The target was a bacterial four-helix bundle protein, or possibly one domain of it. The site lay mostly on helices, with a short adjoining loop, and mixed hydrophobic side chains with charged and polar ones.

Target sequence: MQDFTRLVIWQRSHLLTLNIYRISKKFPKVESMALTYQIGKAAYSIPTNIAGGCERKTTPQLKSFLNIAAGSAAELHYQLILFKDLLYLPRAISEELIQEILEIKK

Starting antibody Fv: VH: QITLKESGPTLVKPTQTLTLTCTFSGFSLDTFFVSISWIRQPPGKALEWLALIDDNDNKHNNPSLKSRLTVTKDTSKNQVVLTMTNMDPVDTATYYCARMDLTEDDFYWGQGTLVTVSS VL: DIQMTQSPSSLSTSVGDRVTITCRASQGINIFLAWYQQKPGKAPKLLIYEASSLKSGVASRFSGSGSGTDFTFTISSLQPEDVATYFCQQYLEPLLTFGQGTKLEIK

A model of the two together, with the target as the first chain:
Amino acid sequence: MQDFTRLVIWQRSHLLTLNIYRISKKFPKVESMALTYQIGKAAYSIPTNIAGGCERKTTPQLKSFLNIAAGSAAELHYQLILFKDLLYLPRAISEELIQEILEIKK
Amino acid sequence: QITLKESGPTLVKPTQTLTLTCTFSGFSLDTFFVSISWIRQPPGKALEWLALIDDNDNKHNNPSLKSRLTVTKDTSKNQVVLTMTNMDPVDTATYYCARMDLTEDDFYWGQGTLVTVSS
Amino acid sequence: DIQMTQSPSSLSTSVGDRVTITCRASQGINIFLAWYQQKPGKAPKLLIYEASSLKSGVASRFSGSGSGTDFTFTISSLQPEDVATYFCQQYLEPLLTFGQGTKLEIK
């Protein structure tokens, strides 16, 4: 159907997902399985649902996929705020990631 | 192989403007989470951070020196330039540029260049 | 602005002695603290990042510990080549700050 890899929002959310996985290795080891799984799932769900929506034939199906992507973006945004406030990441990293998710939500 | 090198004048007169260039190789300034900092060390004294520019062109200047400092980058030349106005003898120091990669915990420093401010 | 207070300012000990240097942050920085070695006329060399993680290629006699506000750097058995000034640095906040340094000498 459409080549989702040419969509700017997919490209940005894909790069954001890669960067979330890069930083997840810094989390405390006891909590890292749960936190890594949750934030990773929220991150990759965005580009996954954008790609899935591009294969849909009807507008309601496309909107359903985009709504899931938007919900995942809101979840990721909260998780980044939480990790920033818990001091799990250097502030420059958390603020840059939050800025990127805000651009993707637009 | 990551390298950074500071270049510019080693002697500056009071009130003049200092311009230092950091030339680097082995990485791109467009790399996510990578930034270049300028840091100075007066002879026999502690390190003092001056300014930073990141991959998104966000700039942070030391508040005590904010009006005197300008940092810019040219990614096509692999250069970051520091400009510091109204130099004074107390600004005599070794000036370093340093690459900060917070995801890989890689903090690479140039060799530094001594800048002397005197009449 | 996060202030780093380092002690002692200087230290003179013998080869083979255990060396301990402390660093205190004015507010919590979790583990985002680095330790550097600087020899005269040279740029600082990163020894330890994330408070306790040893940088690749750094001798195992160097170690670090702590989190929050109180951090300790240790040389388990001082060697002649370890004569240098040692600095802590916080990197939780973008306004990077450094300890004033500890000058280490051999008696």

All structures and outcomes described here were predicted by a model, and none was measured in an experiment. Numbering runs sequentially along each chain. Antibody residues are marked heavy-chain or light-chain, and unmarked residues belong to the target.

## Candidate 1: heavy-chain F32W

Heavy-chain F32W, in CDR-H1, was predicted to be tolerated, with no clear gain or loss. The phenylalanine lay against the target's Asn19, Glu96 and Leu97, and the larger indole also reached Leu15, Leu16 and Glu100. The wider footprint brought no evident benefit, so the starting Fv remained the working design.

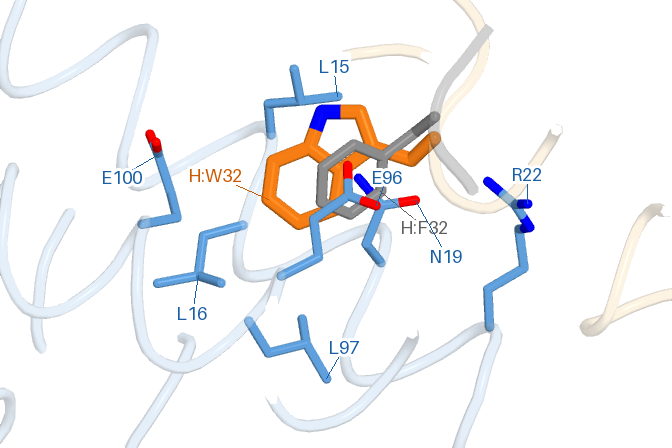
Heavy-chain F32W near Leu15, Leu16, Asn19, Glu96, Leu97 and Glu100, with the old side chain gray, the new one orange and target residues blue. The close-ups each come from a single predicted structure, whose polar contacts are dashed; the description keeps to bonds found in a majority of the models.

## Candidate 2: light-chain L92S

Predicted binding was weaker with light-chain L92S, in CDR-L3. The leucine had rested on Leu87 while its backbone hydrogen-bonded to that of Arg91. The serine could not be placed reliably, so lost hydrophobic contact is only a plausible explanation. Leucine stayed.

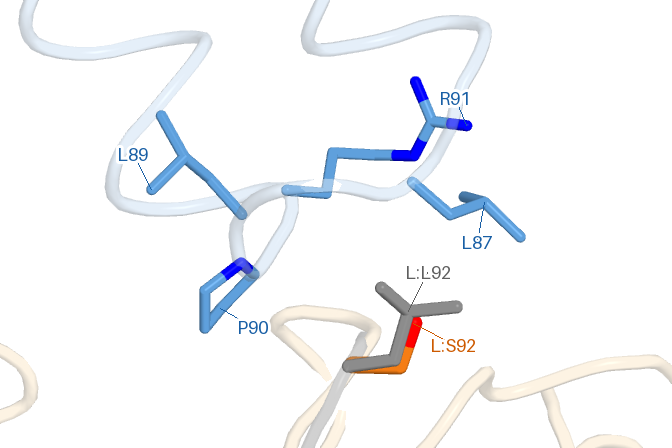
Light-chain L92S beside the target's Leu87, Leu89, Pro90 and Arg91.

## Candidate 3: heavy-chain T103L

Heavy-chain T103L, in CDR-H3, gave a predicted gain. Threonine had touched Arg22 and hydrogen-bonded to it. Leucine gave up the bond but packed against both Arg22 and Ile23, suggesting that nonpolar coverage was worth more on this part of the helix. The edit entered the working design.

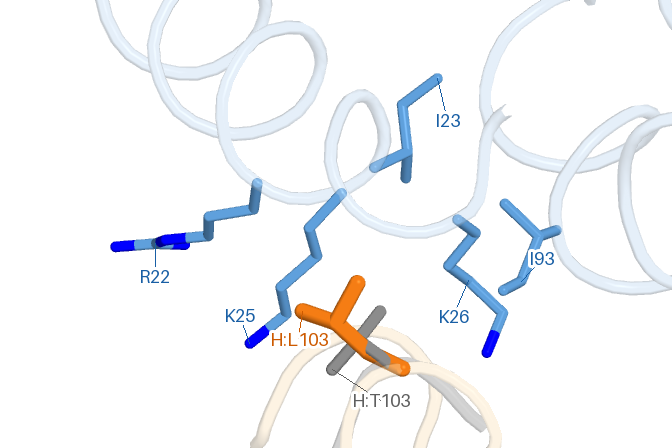
Heavy-chain T103L with the target's Arg22, Ile23, Lys25, Lys26 and Ile93.

## Candidate 4: light-chain L92Y

The predicted effect of light-chain L92Y was negative. Tyrosine preserved the Leu87 contact and the backbone bond to Arg91, and added packing against Leu89, Pro90 and Arg91. These contacts did not explain the loss, and the edit was dropped.

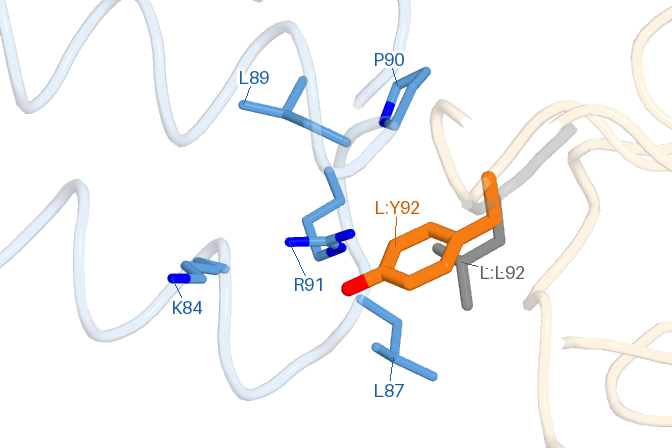
Light-chain L92Y among the target's Lys84, Leu87, Leu89, Pro90 and Arg91.

## Candidate 5: heavy-chain D105W

Heavy-chain D105W, in CDR-H3, was predicted to be damaging. Aspartate had formed a salt bridge with Lys26, whereas tryptophan found no stable partner. Heavy-chain Leu103 gained contact with Lys26, but heavy-chain Leu102 lost its backbone hydrogen bond to it. The new packing probably could not replace the polar interactions around this lysine, and aspartate was retained.

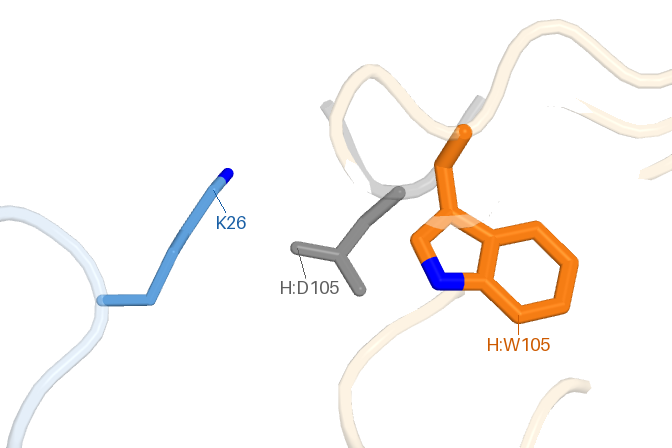
Heavy-chain D105W and the target's Lys26.

## Candidate 6: heavy-chain F32W, light-chain L95E

Pairing heavy-chain F32W with light-chain L95E, in CDR-L3, made predicted binding stronger. In the working design, heavy-chain Phe32 touched only Leu15 and Asn19, and tryptophan extended this to Leu16, Glu96, Leu97 and Glu100. Neither residue at light-chain position 95 made a lasting contact, although neighboring light-chain Pro94 now met Arg91. Heavy-chain Phe33 also gained a backbone hydrogen bond to Glu96, and heavy-chain Asp54 no longer sat close to that like charge.

The tryptophan alone had been neutral, but on an earlier background, so the gain could not be assigned to either edit. Both were carried forward.

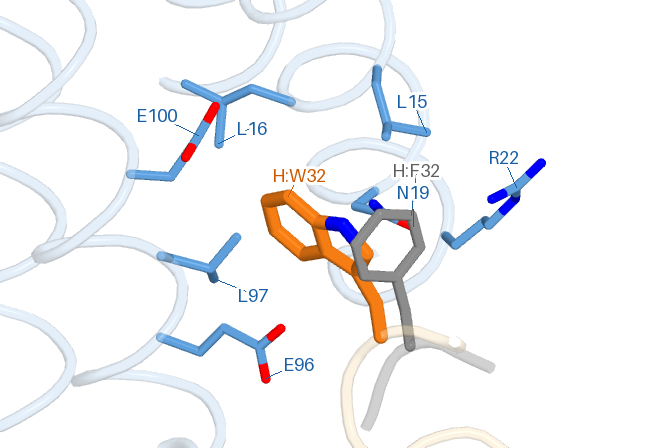
Heavy-chain F32W with the target's Leu15, Leu16, Asn19, Glu96, Leu97 and Glu100.

## Candidate 7: heavy-chain F33S and N56H

Heavy-chain F33S in CDR-H1 and N56H in CDR-H2 together produced a predicted loss. The phenylalanine had spanned Asn19, Ile23, Ile93, Glu96 and Leu97, while serine only grazed Glu96. Histidine packed and hydrogen-bonded with Glu96, which asparagine had scarcely reached, and heavy-chain Trp32 traded Leu15 and Glu100 for Ile23 and a bond to Glu96. Uncovering the hydrophobic patch was the likeliest cost, though the edits were not separated. Neither was kept.

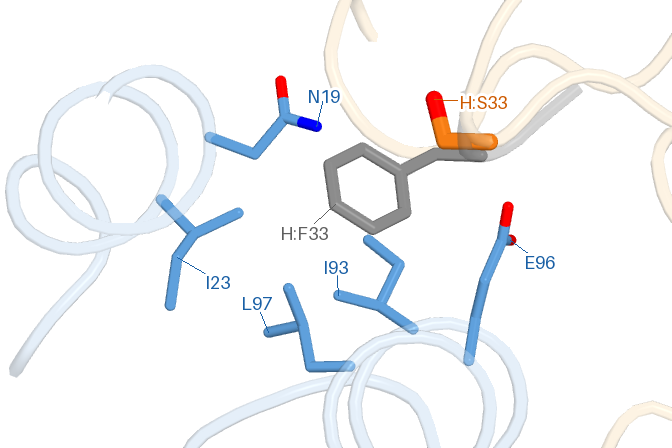
Heavy-chain F33S facing the target's Asn19, Ile23, Ile93, Glu96 and Leu97.

## Candidate 8: heavy-chain D55R, light-chain L92Y

Heavy-chain D55R, in CDR-H2, combined with light-chain L92Y left predicted binding about the same. Arginine replaced a like-charge approach to Glu96 with a salt bridge, and heavy-chain Asn56 gained a hydrogen bond to Gln99. Tyrosine again spread along the target loop, this time also bonding to the backbone of Lys84. Given the tyrosine's earlier loss, a helpful charge reversal may have offset a harmful ring. The working design did not change.

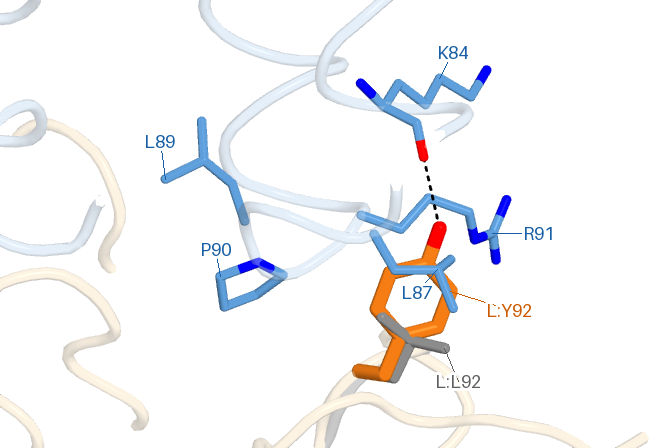
Light-chain L92Y alongside the target's Lys84, Leu87, Leu89, Pro90 and Arg91.

## Candidate 9: light-chain E50W

With light-chain E50W, in CDR-L2, the antibody was less likely to bind, by the model. Tryptophan lay against Lys26 but could not reproduce the glutamate's salt bridge. As at heavy-chain position 105, this lysine appeared to prefer an acidic partner to an aromatic one, and the glutamate stayed.

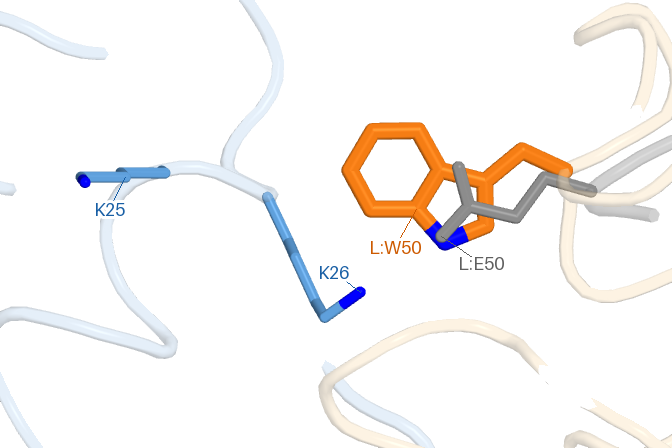
Light-chain E50W near the target's Lys25 and Lys26.

## Candidate 10: heavy-chain F33Y

Heavy-chain F33Y weakened predicted binding. Tyrosine kept most of the phenylalanine's contacts but lost Ile23 and the backbone bond to Glu96. Heavy-chain Trp32 also lost Leu97 and Glu100, and heavy-chain Asp54 again approached Glu96. The added hydroxyl may have fitted poorly in this largely nonpolar spot and shifted the loop. The edit was set aside.

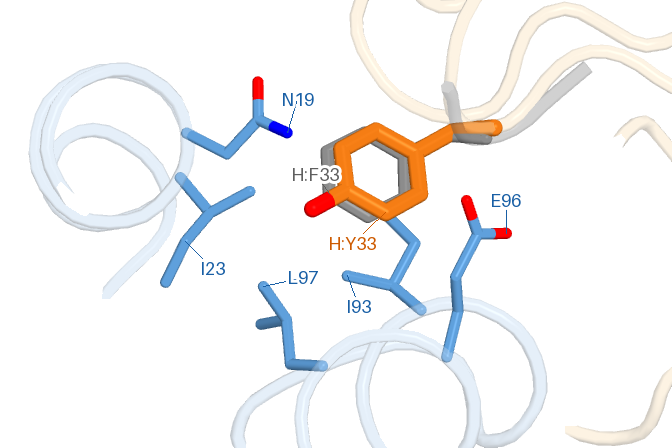
Heavy-chain F33Y with the target's Asn19, Ile23, Ile93, Glu96 and Leu97.

## Candidate 11: heavy-chain D55Q and L102W, light-chain Y91N

The combination of heavy-chain D55Q, heavy-chain L102W and light-chain Y91N was predicted to be advantageous. Glutamine removed a negative charge beside Glu96 and hydrogen-bonded to it instead. In CDR-H3, tryptophan covered Ala92 as well as the leucine's partner Ile93, and made a backbone hydrogen bond to Lys26. In CDR-L3, asparagine only brushed Pro90, where tyrosine had packed. Nearby, heavy-chain Asn56 bonded to Gln99 and heavy-chain Leu103 reached Lys25.

Reduced repulsion and broader packing could both have contributed, but no edit was tested alone. All three joined the working design.

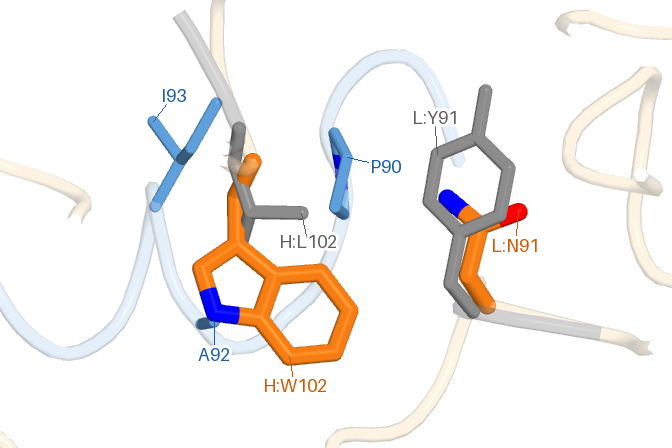
Heavy-chain L102W and light-chain Y91N around the target's Pro90, Ala92 and Ile93.

## Candidate 12: heavy-chain N58H

Predicted binding was essentially unchanged by heavy-chain N58H, in CDR-H2. The asparagine had hydrogen-bonded to Gln99, which histidine hardly touched, and heavy-chain Asn56 lost its own bond there too. This suggested that the Gln99 bonds contributed little. The edit was not adopted.

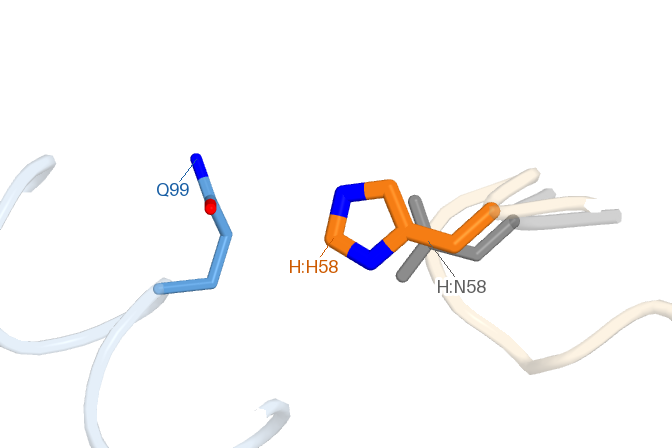
Heavy-chain N58H next to the target's Gln99.

## Candidate 13: heavy-chain L103F and E104G, light-chain L92F

Heavy-chain L103F and E104G, together with light-chain L92F, caused a large predicted loss. The heavy-chain phenylalanine held Arg22, Ile23 and Lys26 but lost the leucine's contacts with Lys25 and Ile93. Glycine removed a salt bridge to Lys25, and heavy-chain Trp102 lost its backbone bond to Lys26. The light-chain phenylalanine added Leu89 and Pro90, much as tyrosine had.

A bulkier ring beside a flexible glycine may have unsettled CDR-H3, but the damage could not be apportioned. All three edits were discarded.

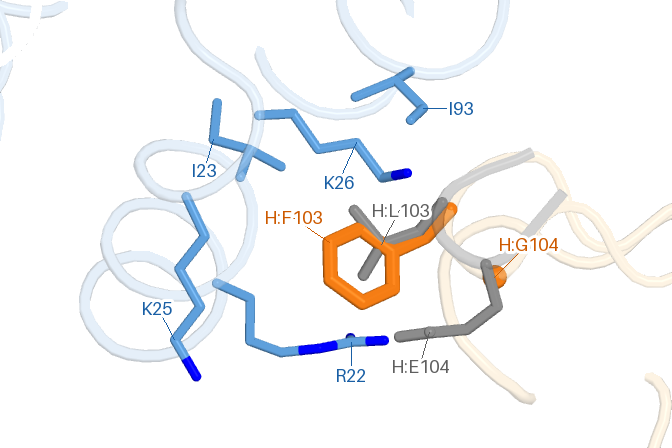
Heavy-chain L103F and E104G with the target's Arg22, Ile23, Lys25, Lys26 and Ile93.

## Candidate 14: heavy-chain W102E

Heavy-chain W102E had a negative predicted effect. Glutamate retained the contacts with Ala92 and Ile93 and the backbone bond to Lys26, but heavy-chain Leu103 stopped packing against Lys26 and Ile93. A carboxylate probably suited this nonpolar surface less well than an indole and gave its neighbor less support. Tryptophan remained.

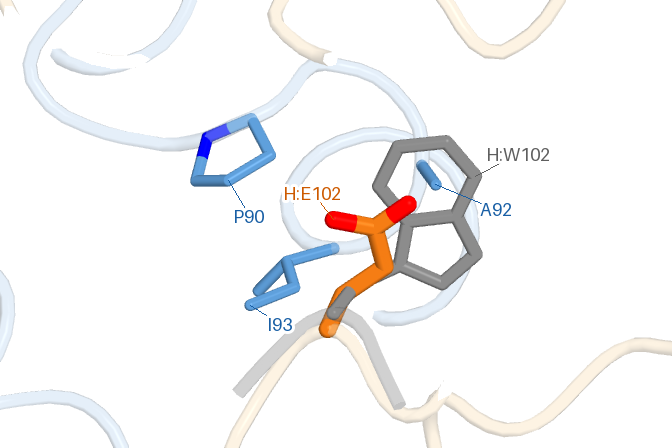
Heavy-chain W102E beside the target's Pro90, Ala92 and Ile93.

## Candidate 15: heavy-chain Q55R, light-chain L96W

Heavy-chain Q55R with light-chain L96W, in CDR-L3, was predicted to be tolerated, without a clear gain. Arginine exchanged the glutamine's hydrogen bond to Glu96 for a salt bridge, while light-chain position 96 had no consistent target contact before or after. Heavy-chain Trp32 gained Leu16 and heavy-chain Trp102 gained Pro90, but light-chain Glu95 lost a salt bridge it had by then formed with Arg91. These changes may have balanced out, and neither edit was kept.

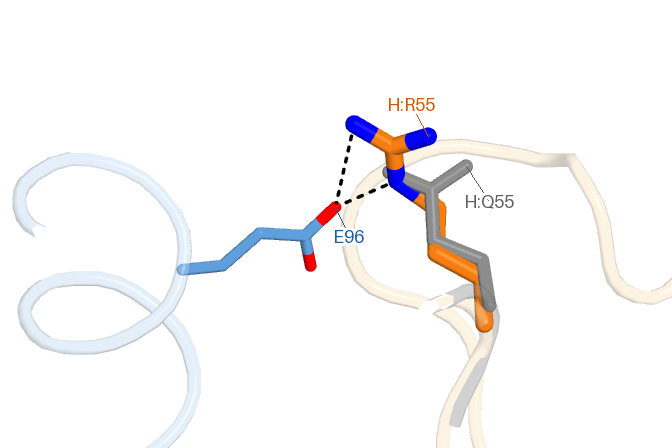
Heavy-chain Q55R and the target's Glu96.

## The best design

Candidate 11 was the best overall, with predicted binding far stronger than that of the start. It carried heavy-chain F32W, D55Q, L102W and T103L, and light-chain Y91N and L95E.

Final sequence: VH: QITLKESGPTLVKPTQTLTLTCTFSGFSLDTWFVSISWIRQPPGKALEWLALIDQNDNKHNNPSLKSRLTVTKDTSKNQVVLTMTNMDPVDTATYYCARMDWLEDDFYWGQGTLVTVSS VL: DIQMTQSPSSLSTSVGDRVTITCRASQGINIFLAWYQQKPGKAPKLLIYEASSLKSGVASRFSGSGSGTDFTFTISSLQPEDVATYFCQQNLEPELTFGQGTKLEIK

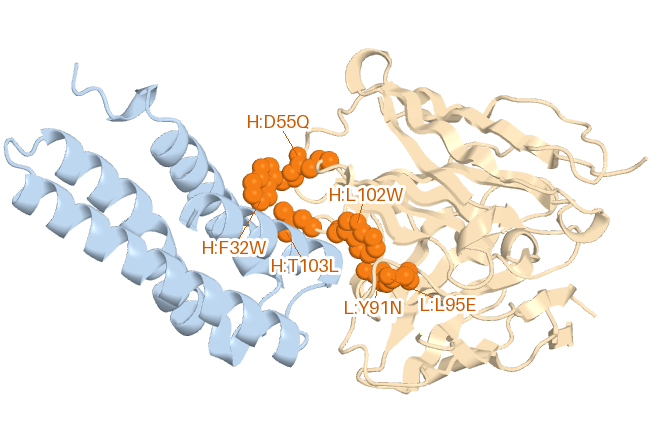
The final complex, with the target pale blue, the antibody pale orange and side chains that differ from the start as orange spheres.

## What the target wanted

The predictions favored a hydrophobic center over Ile23, Ala92, Ile93 and Leu97, supplied by heavy-chain Phe33, Trp102 and Leu103, with heavy-chain Trp32 extending toward Leu15. Fit seemed to matter more than size: phenylalanine beat tyrosine at heavy-chain position 33, and leucine beat both serine and tyrosine at light-chain position 92, against Leu87.

Around that center, they favored acids facing the target's basic residues, most clearly heavy-chain Asp105 and light-chain Glu50 at Lys26. Heavy-chain Glu104 paired with Lys25, and light-chain Glu93 and Glu95 with Arg91, though none of these was tested alone. Beside Glu96, glutamine or arginine at heavy-chain position 55 looked preferable to aspartate, on the evidence of combined edits only.

By the model, the changes to avoid were trading the acids at Lys26 for aromatics, putting polar or charged groups on the hydrophobic center, and enlarging a side chain merely to touch more of the target.